# Side-chain changes in a minibinder against an archaeal DtxR-type protein

The target was an archaeal HTH dtxR-type domain-containing protein, and the sequence used may represent a single domain of it.

Target sequence: MPTAKTEDYLEAMLELEQEKGYIRVKDIADKHGVSSPTVIEMLEKLDARGFIRYEKYGGISLMEKGKRIASEIKHMHELLTEFLRIIGIPQKTAQRDACKIEHHLSPETVEQLTRFVEFMKKNQSAEWLKDIKD

Starting minibinder, 80 residues: SNLDRLVRALLGAPDDMSEALSILGSAAATLGHLAGDFDEYGRPIERFYDRLLARATPEQRRVARRHRRAYRRRVRRLSS

Folding the sequences together gives this model.
């Protein structure tokens, strides 16, 4: 099972790939607030486990196994952030807390959060009619 | 505010209110436990209930109070 730190790295790499089209050690280091040597140590571990391809002169790319994990964590992050915002937690706090919690969600909790968020989306659609009166 | 939208959504969907409140309470208590901070999550939930009860019909207030007690019991169990 991947660790929370592993999942954070893979999520960051997915975001960088989507945003910039490439993944660089410096950008990962900046996102995590750590040194480049610390990032390189983790990249070697991720490569050895088949989550990424990391080549000294060939760059960094996500492998299918790593993309699957990163995508799942990104979805959980978005789901958590939306739920926390719905209950009134400010955006910055919601983002920070989602990063801490997303690694520990059980499938049952994910199902409950998904049902709640879908309830709100369904009822937000009905809410636009109420806003017209005002 | 997001809390006002949540309150309106629940009051406007009385058939779903009990289930939605159960899920909200269960999720909020679990997330507070995982985050290690029941105060950070508890304050918004208590504000939500205050606003909900202020606007609820008598029948809705009974449902809301029942679920508020259940949420508080769950938090106590998880914090022990």
């Amino acid at each position: 099972m991947p660790t929370a730190k592993t999942e954070d790295y893979l999520e960051a790499m997915l975001e960088l790939e989507q945003e910039k089209g490439y993944i660089r050690v410096k950008d990962i280091a900046d996102k995590h607030g750590v040194s480049s040597p610390t990032v390189i140590e983790m990249l070697e571990k991720l490569d050895a486990r088949g989550f990424i391809r990391y080549e000294k002169y060939g760059g960094i790319s996500l492998m299918e196994k790593g993309k699957r994990i990163a995508s799942e964590i990104k979805h959980m992050h978005e789901l958590l952030t939306e739920f926390l915002r719905i209950i009134g937690i400010p955006q910055k706090t919601a983002q920070r807390d989602a990063c801490k919690i997303e690694h520990h969600l059980s499938p049952e909790t994910v199902e409950q959060l998904t049902r709640f968020v879908e309830f709100m989306k369904k009822n937000q659609s009905a809410e636009w009619l109420k806003d017209i009166k005002d | 505010s997001n809390l006002d939208r949540l309150v309106r959504a629940l009051l406007g969907a009385p058939d779903d209110m009990s289930e939605a409140l159960s899920i909200l309470g269960s999720a909020a208590a679990t997330l507070g436990h995982l985050a290690g901070d029941f105060d950070e999550y508890g304050r918004p939930i208590e504000r939500f209930y205050d606003r909900l009860l202020a606007r609820a019909t008598p029948e809705q207030r009974r449902v809301a109070r029942r679920h508020r007690r259940a949420y508080r019991r769950r938090v106590r169990r998880l914090s022990s």

The site was mostly helical. Its hydrophobic surface included target residues F83, I87, I101, F116, F119 and M120, accompanied by the charged or polar R85, D97, Q112, R115 and K122. The binder met this surface with its first three helices.

All structures here, and all gains, losses and unchanged outcomes, were computed rather than measured. Each step was made on the best design so far, called the current lead, and compared with it.

## 1. R5L

R5L was predicted to be tolerated, and the starting design remained the current lead. In binder helix 1, arginine had no stable partner, whereas leucine rested against target W128. That added hydrophobic contact brought no clear benefit.

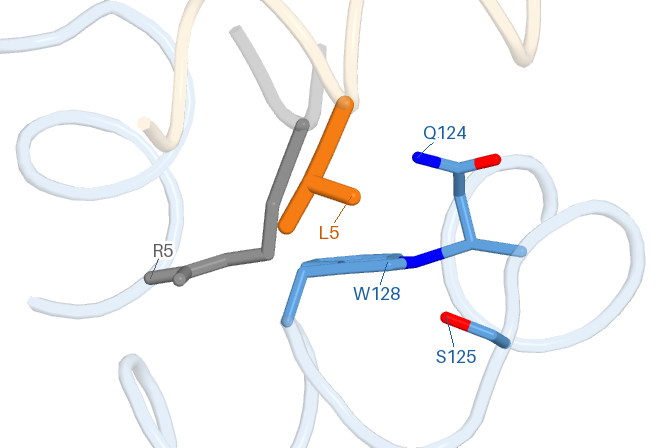
R5L near target Q124, S125 and W128, with the old side chain in gray, the new one in orange and target residues in blue. In every panel, a dashed line is a polar contact in that particular model; the text goes by what most predictions agree on, which may be fewer bonds.

## 2. L34P

L34P underperformed in silico and was dropped. The leucine in binder helix 2 had packed against target I101, and with proline the binder could not be placed reliably. Proline lacks a backbone amide hydrogen, so it probably disturbed the helix as well as removing that packing.

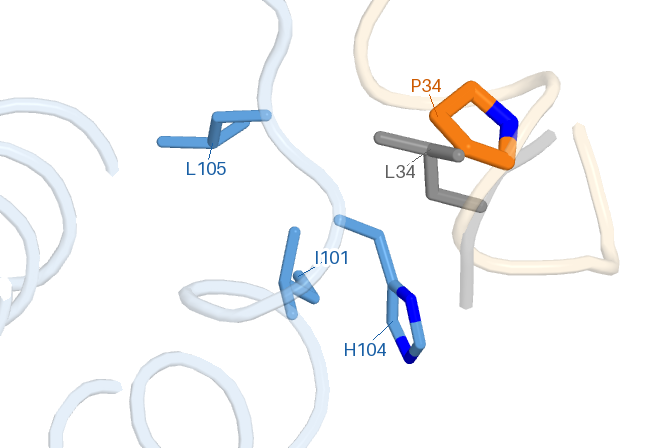
L34P with target I101, H104 and L105.

## 3. R8K

R8K left the modelled interaction essentially unchanged and was not kept. Neither side chain at this helix 1 position engaged the target consistently, and the swap preserved the positive charge.

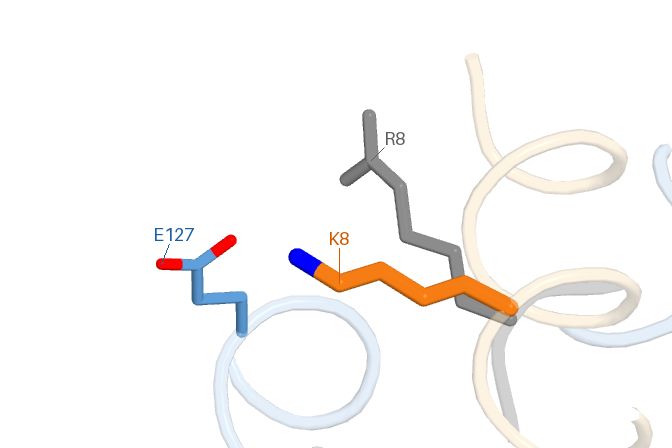
R8K with target E127.

## 4. S26L

S26L was computed to be unfavorable, so serine stayed. From binder helix 2 it had hydrogen-bonded to target Q112, while the leucine variant gave no dependable binding arrangement. A branched, nonpolar side chain may have been a poor neighbor for the glutamine amide, although no new contacts were available to support that reading.

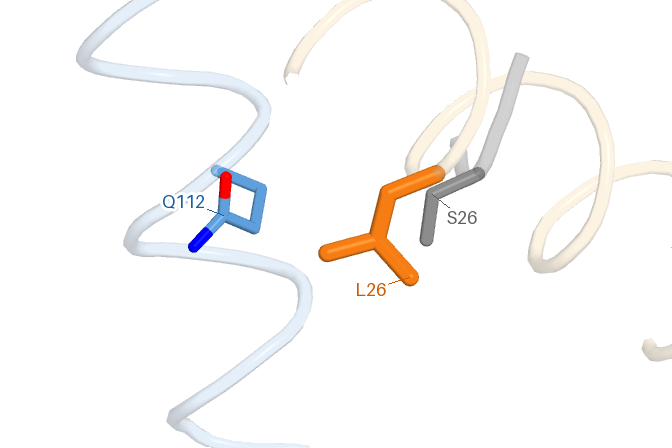
S26L with target Q112.

## 5. S18D

S18D was predicted to be advantageous and entered the current lead. Neither serine nor aspartate at this helix 2 position made lasting contact with the target, so the contacts did not explain the gain.

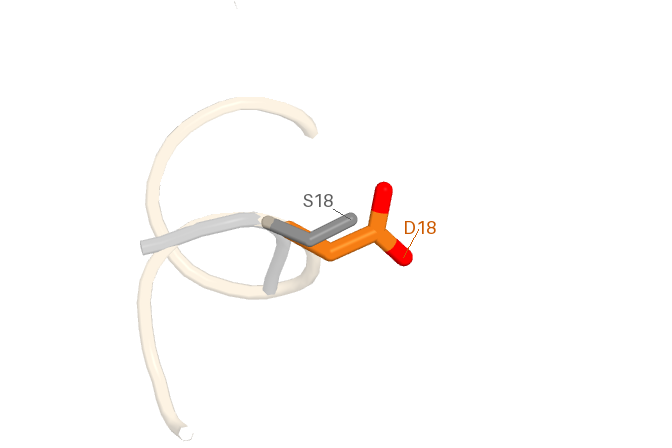
S18D, with no target residue near enough to be drawn.

## 6. D16E+D37N

D16E+D37N outperformed the current lead in silico, and both mutations were carried forward. In binder helix 2, E16 packed against target F119 and formed a salt bridge with target K122, as D16 had. In a binder loop, D37 had lacked a regular partner, while N37 grazed target T93, R96 and D97. Binder L24 also lost its contact with target F83.

Removing a negative charge near target D97 may have eased repulsion, and the longer glutamate may have reached its partner more comfortably. Neither mutation was tested alone, so the credit could not be assigned.

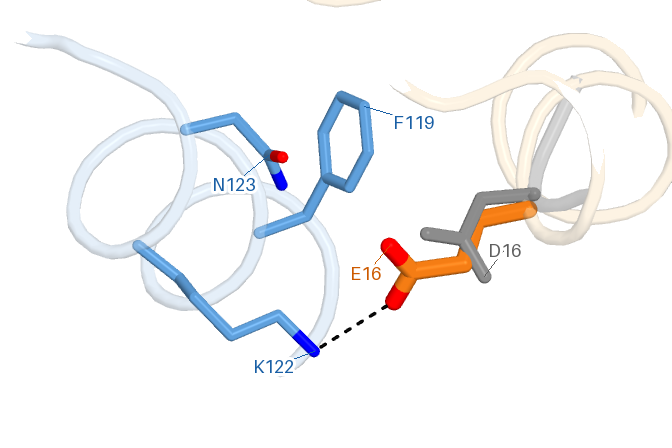
D16E with target F119, K122 and N123.

## 7. R8E

R8E was computed to be neutral and was not adopted. Binder R8 by now brushed target W128, K130 and I132, and glutamate gave up those marginal contacts. Meanwhile, binder R5 gained a backbone hydrogen bond to target Q124 and packing against W128. Tolerance of a reversed charge suggested that position 8 contributed little.

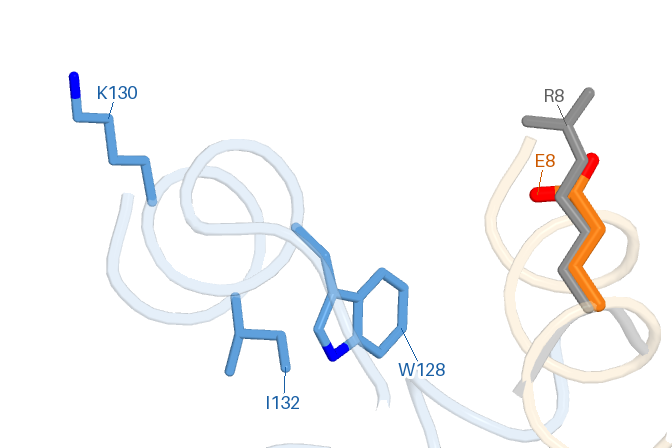
R8E with target W128, K130 and I132.

## 8. L6K+N37Y

With L6K+N37Y, the modelled interaction became far weaker, and the pair was discarded. L6 in binder helix 1 had nestled among target I86, I87, F116 and M120, while binder N37 lightly touched target T93, R96 and D97. No reliable complex emerged for the variant. Burying a charged lysine in that hydrophobic patch was a likely cause, but the bulky tyrosine could also have contributed.

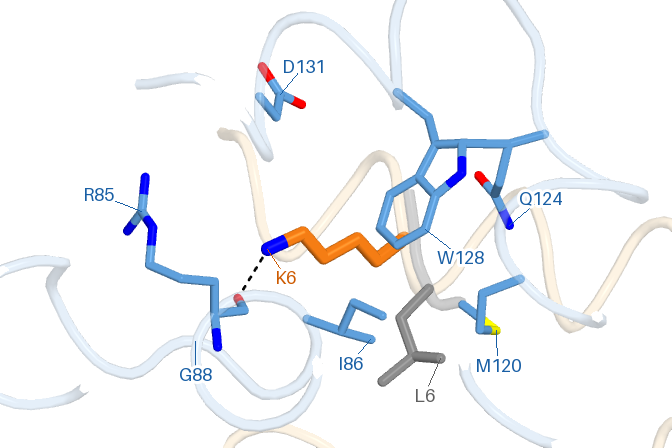
L6K with nearby target residues including R85, I86, M120 and W128.

## 9. A27M

A27M had little predicted effect, so alanine was retained. In binder helix 2, alanine touched target F83, and methionine extended that reach to target T109, Q112 and L113. Binder I23, however, lost its packing against target R115. There seemed to be room for a flexible side chain, but no net reward for filling it.

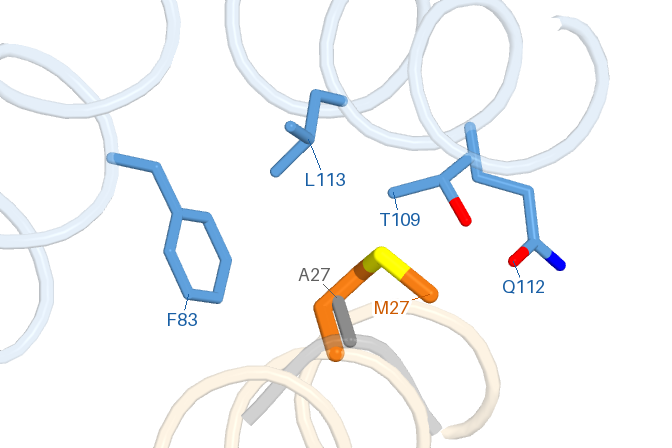
A27M with target F83, T109, Q112 and L113.

## 10. L24F

L24F was expected to reduce affinity and was rejected. The leucine in binder helix 2 lay against target I87 and F116. Phenylalanine kept both and added target F83, while binder N2 gained contact with target I86. These additions did not explain the decline, though the rigid ring may have fitted the space less well than leucine.

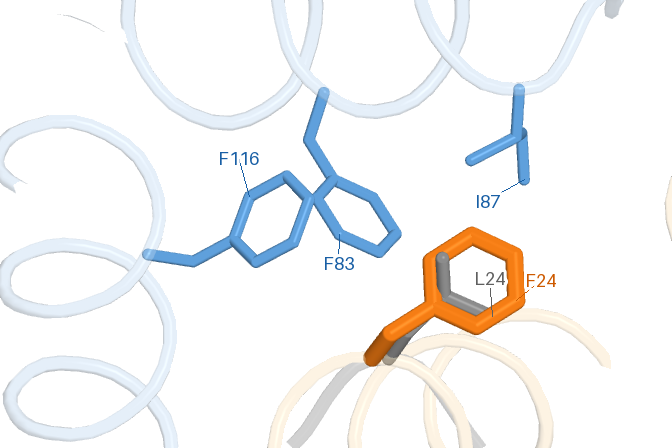
L24F with target F83, I87 and F116.

## 11. E19D

E19D performed about as well as the current lead in silico and was left out. Both acids formed a salt bridge from binder helix 2 to target R115, suggesting that this pairing could accommodate a shorter side chain.

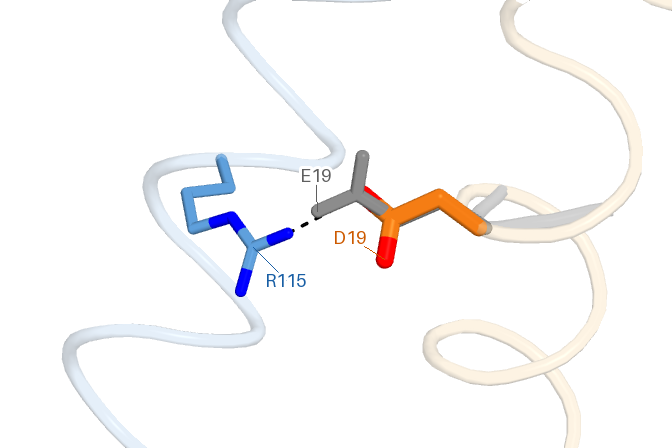
E19D with target R115.

## 12. P44A

P44A was expected to enhance affinity and became part of the current lead. Proline in binder helix 3 had packed against target G88, whereas alanine only skimmed target I87 and I89. Elsewhere, binder S26 regained its hydrogen bond to target Q112, and binder I45 lost contact with target I87. Since alanine touched so little, the benefit may have come from a more regular helix or a small shift in how the binder sat.

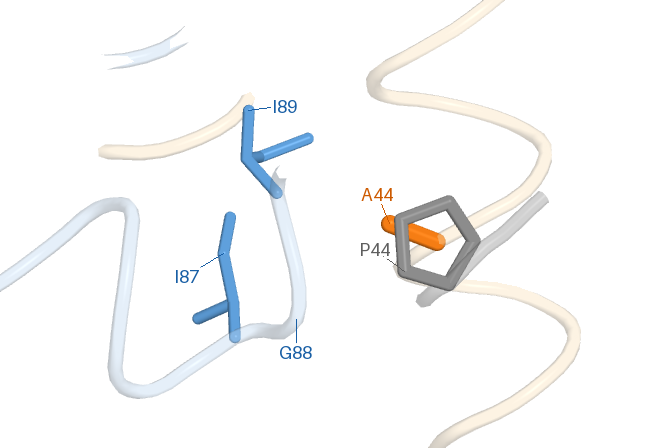
P44A with target I87, G88 and I89.

## 13. L3I

L3I was predicted to be tolerated but did not displace the current lead. Packing at this helix 1 position moved from target I87 to G88, and binder N2 lost a hydrogen bond to target R85. The two similarly sized hydrophobic residues appeared interchangeable.

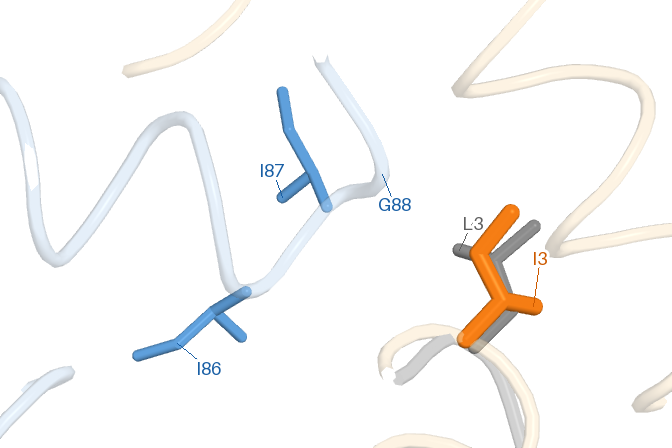
L3I with target I86, I87 and G88.

## 14. L3I+S26R

L3I+S26R was computed to be neutral, and neither mutation was kept. Binder I3 touched target G88 as well as leucine's partner, I87. Binder R26 packed against target Q112 in place of serine's hydrogen bond, so that bond appeared dispensable, at least in this pair. Unlike the leucine in step 4, arginine is flexible and has a polar tip, which may have suited these surroundings better.

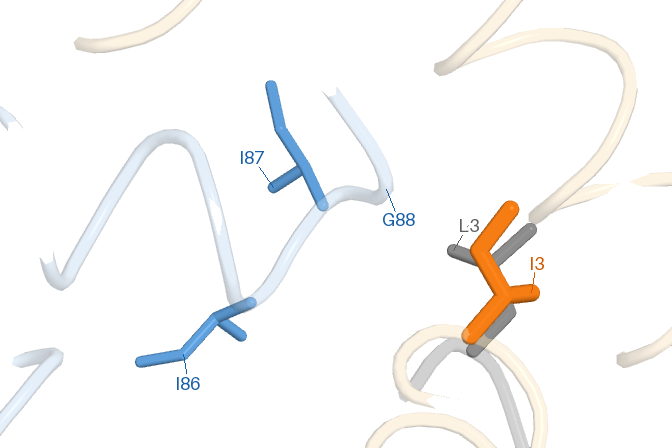
L3I, one mutation of the pair, with target I86, I87 and G88.

## 15. R5K

R5K made no appreciable difference to the modelled interaction, and arginine stayed. Binder R5 had leaned on target W128 while lying near the similarly charged target R85. Lysine made only glancing contact with target M120 and Q124, and binder N2 lost a hydrogen bond to R85. As in step 1, position 5 looked permissive.

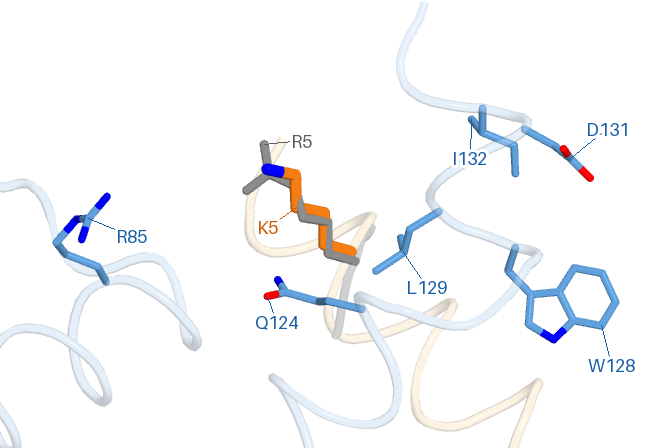
R5K with nearby target residues including R85, Q124 and W128.

## 16. A35W

A35W was predicted to be damaging and was set aside. Alanine in binder helix 2 had fitted against target D97 and I101. Tryptophan kept those contacts, hydrogen-bonded to D97 and reached target K100, while binder A28 and I45 gained packing against target F83 and I87, respectively.

In exchange, binder N2 lost a hydrogen bond to target R85, binder L6 lost target I87, and binder E40 left target T93 to lie near the negatively charged D97. The large ring probably shifted the binder, at a cost that outweighed the new contacts.

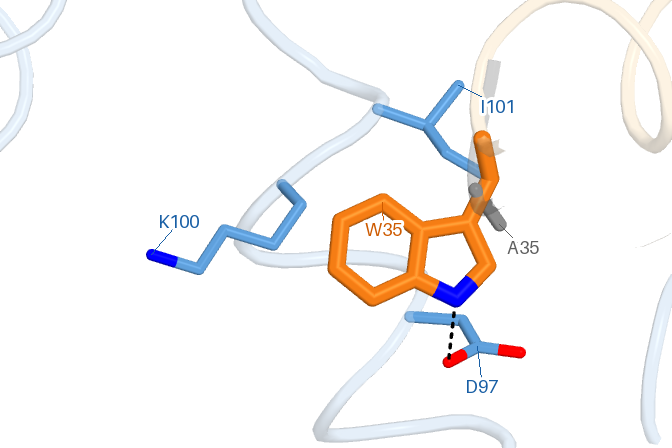
A35W with target D97, K100 and I101.

## The resulting design

The best design was the current lead from step 12, carrying D16E+S18D+D37N+P44A. It far outperformed the starting design in silico, and its interface was predicted with confidence.

Final sequence: SNLDRLVRALLGAPDEMDEALSILGSAAATLGHLAGNFDEYGRAIERFYDRLLARATPEQRRVARRHRRAYRRRVRRLSS

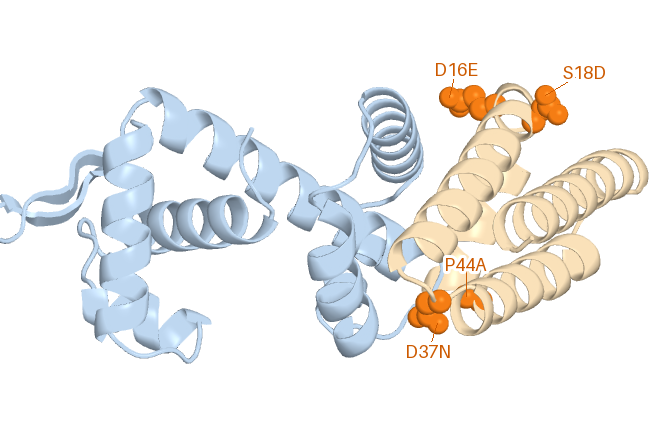
The whole final complex, with the target in pale blue, the binder in pale orange and side chains that differ from the start as orange spheres.

## What this target wants from a binder

The predictions favored an aliphatic core: binder L6 against target I86, I87, F116 and M120, binder L24 against target I87 and F116, and binder L34 against target I101. Binder I23, L31 and Y41 also packed into the site, although they were never varied.

Around that core, the favored design placed acids at binder positions 16 and 19, opposite target K122 and R115. Its polar S26 faced target Q112, and its neutral N37 hydrogen-bonded to target D97. Alanine was preferred at binder positions 35 and 44, and aspartate at 18, while positions 3, 5, 8 and 27 accepted the alternatives tried.

The predictions argued against proline at helical positions 34 and 44, large aromatics at 24 and 35, leucine at 26, and especially lysine at 6 combined with tyrosine at 37. Overall, they favored side chains matched to the available space and local charge over those that simply touched more of the target.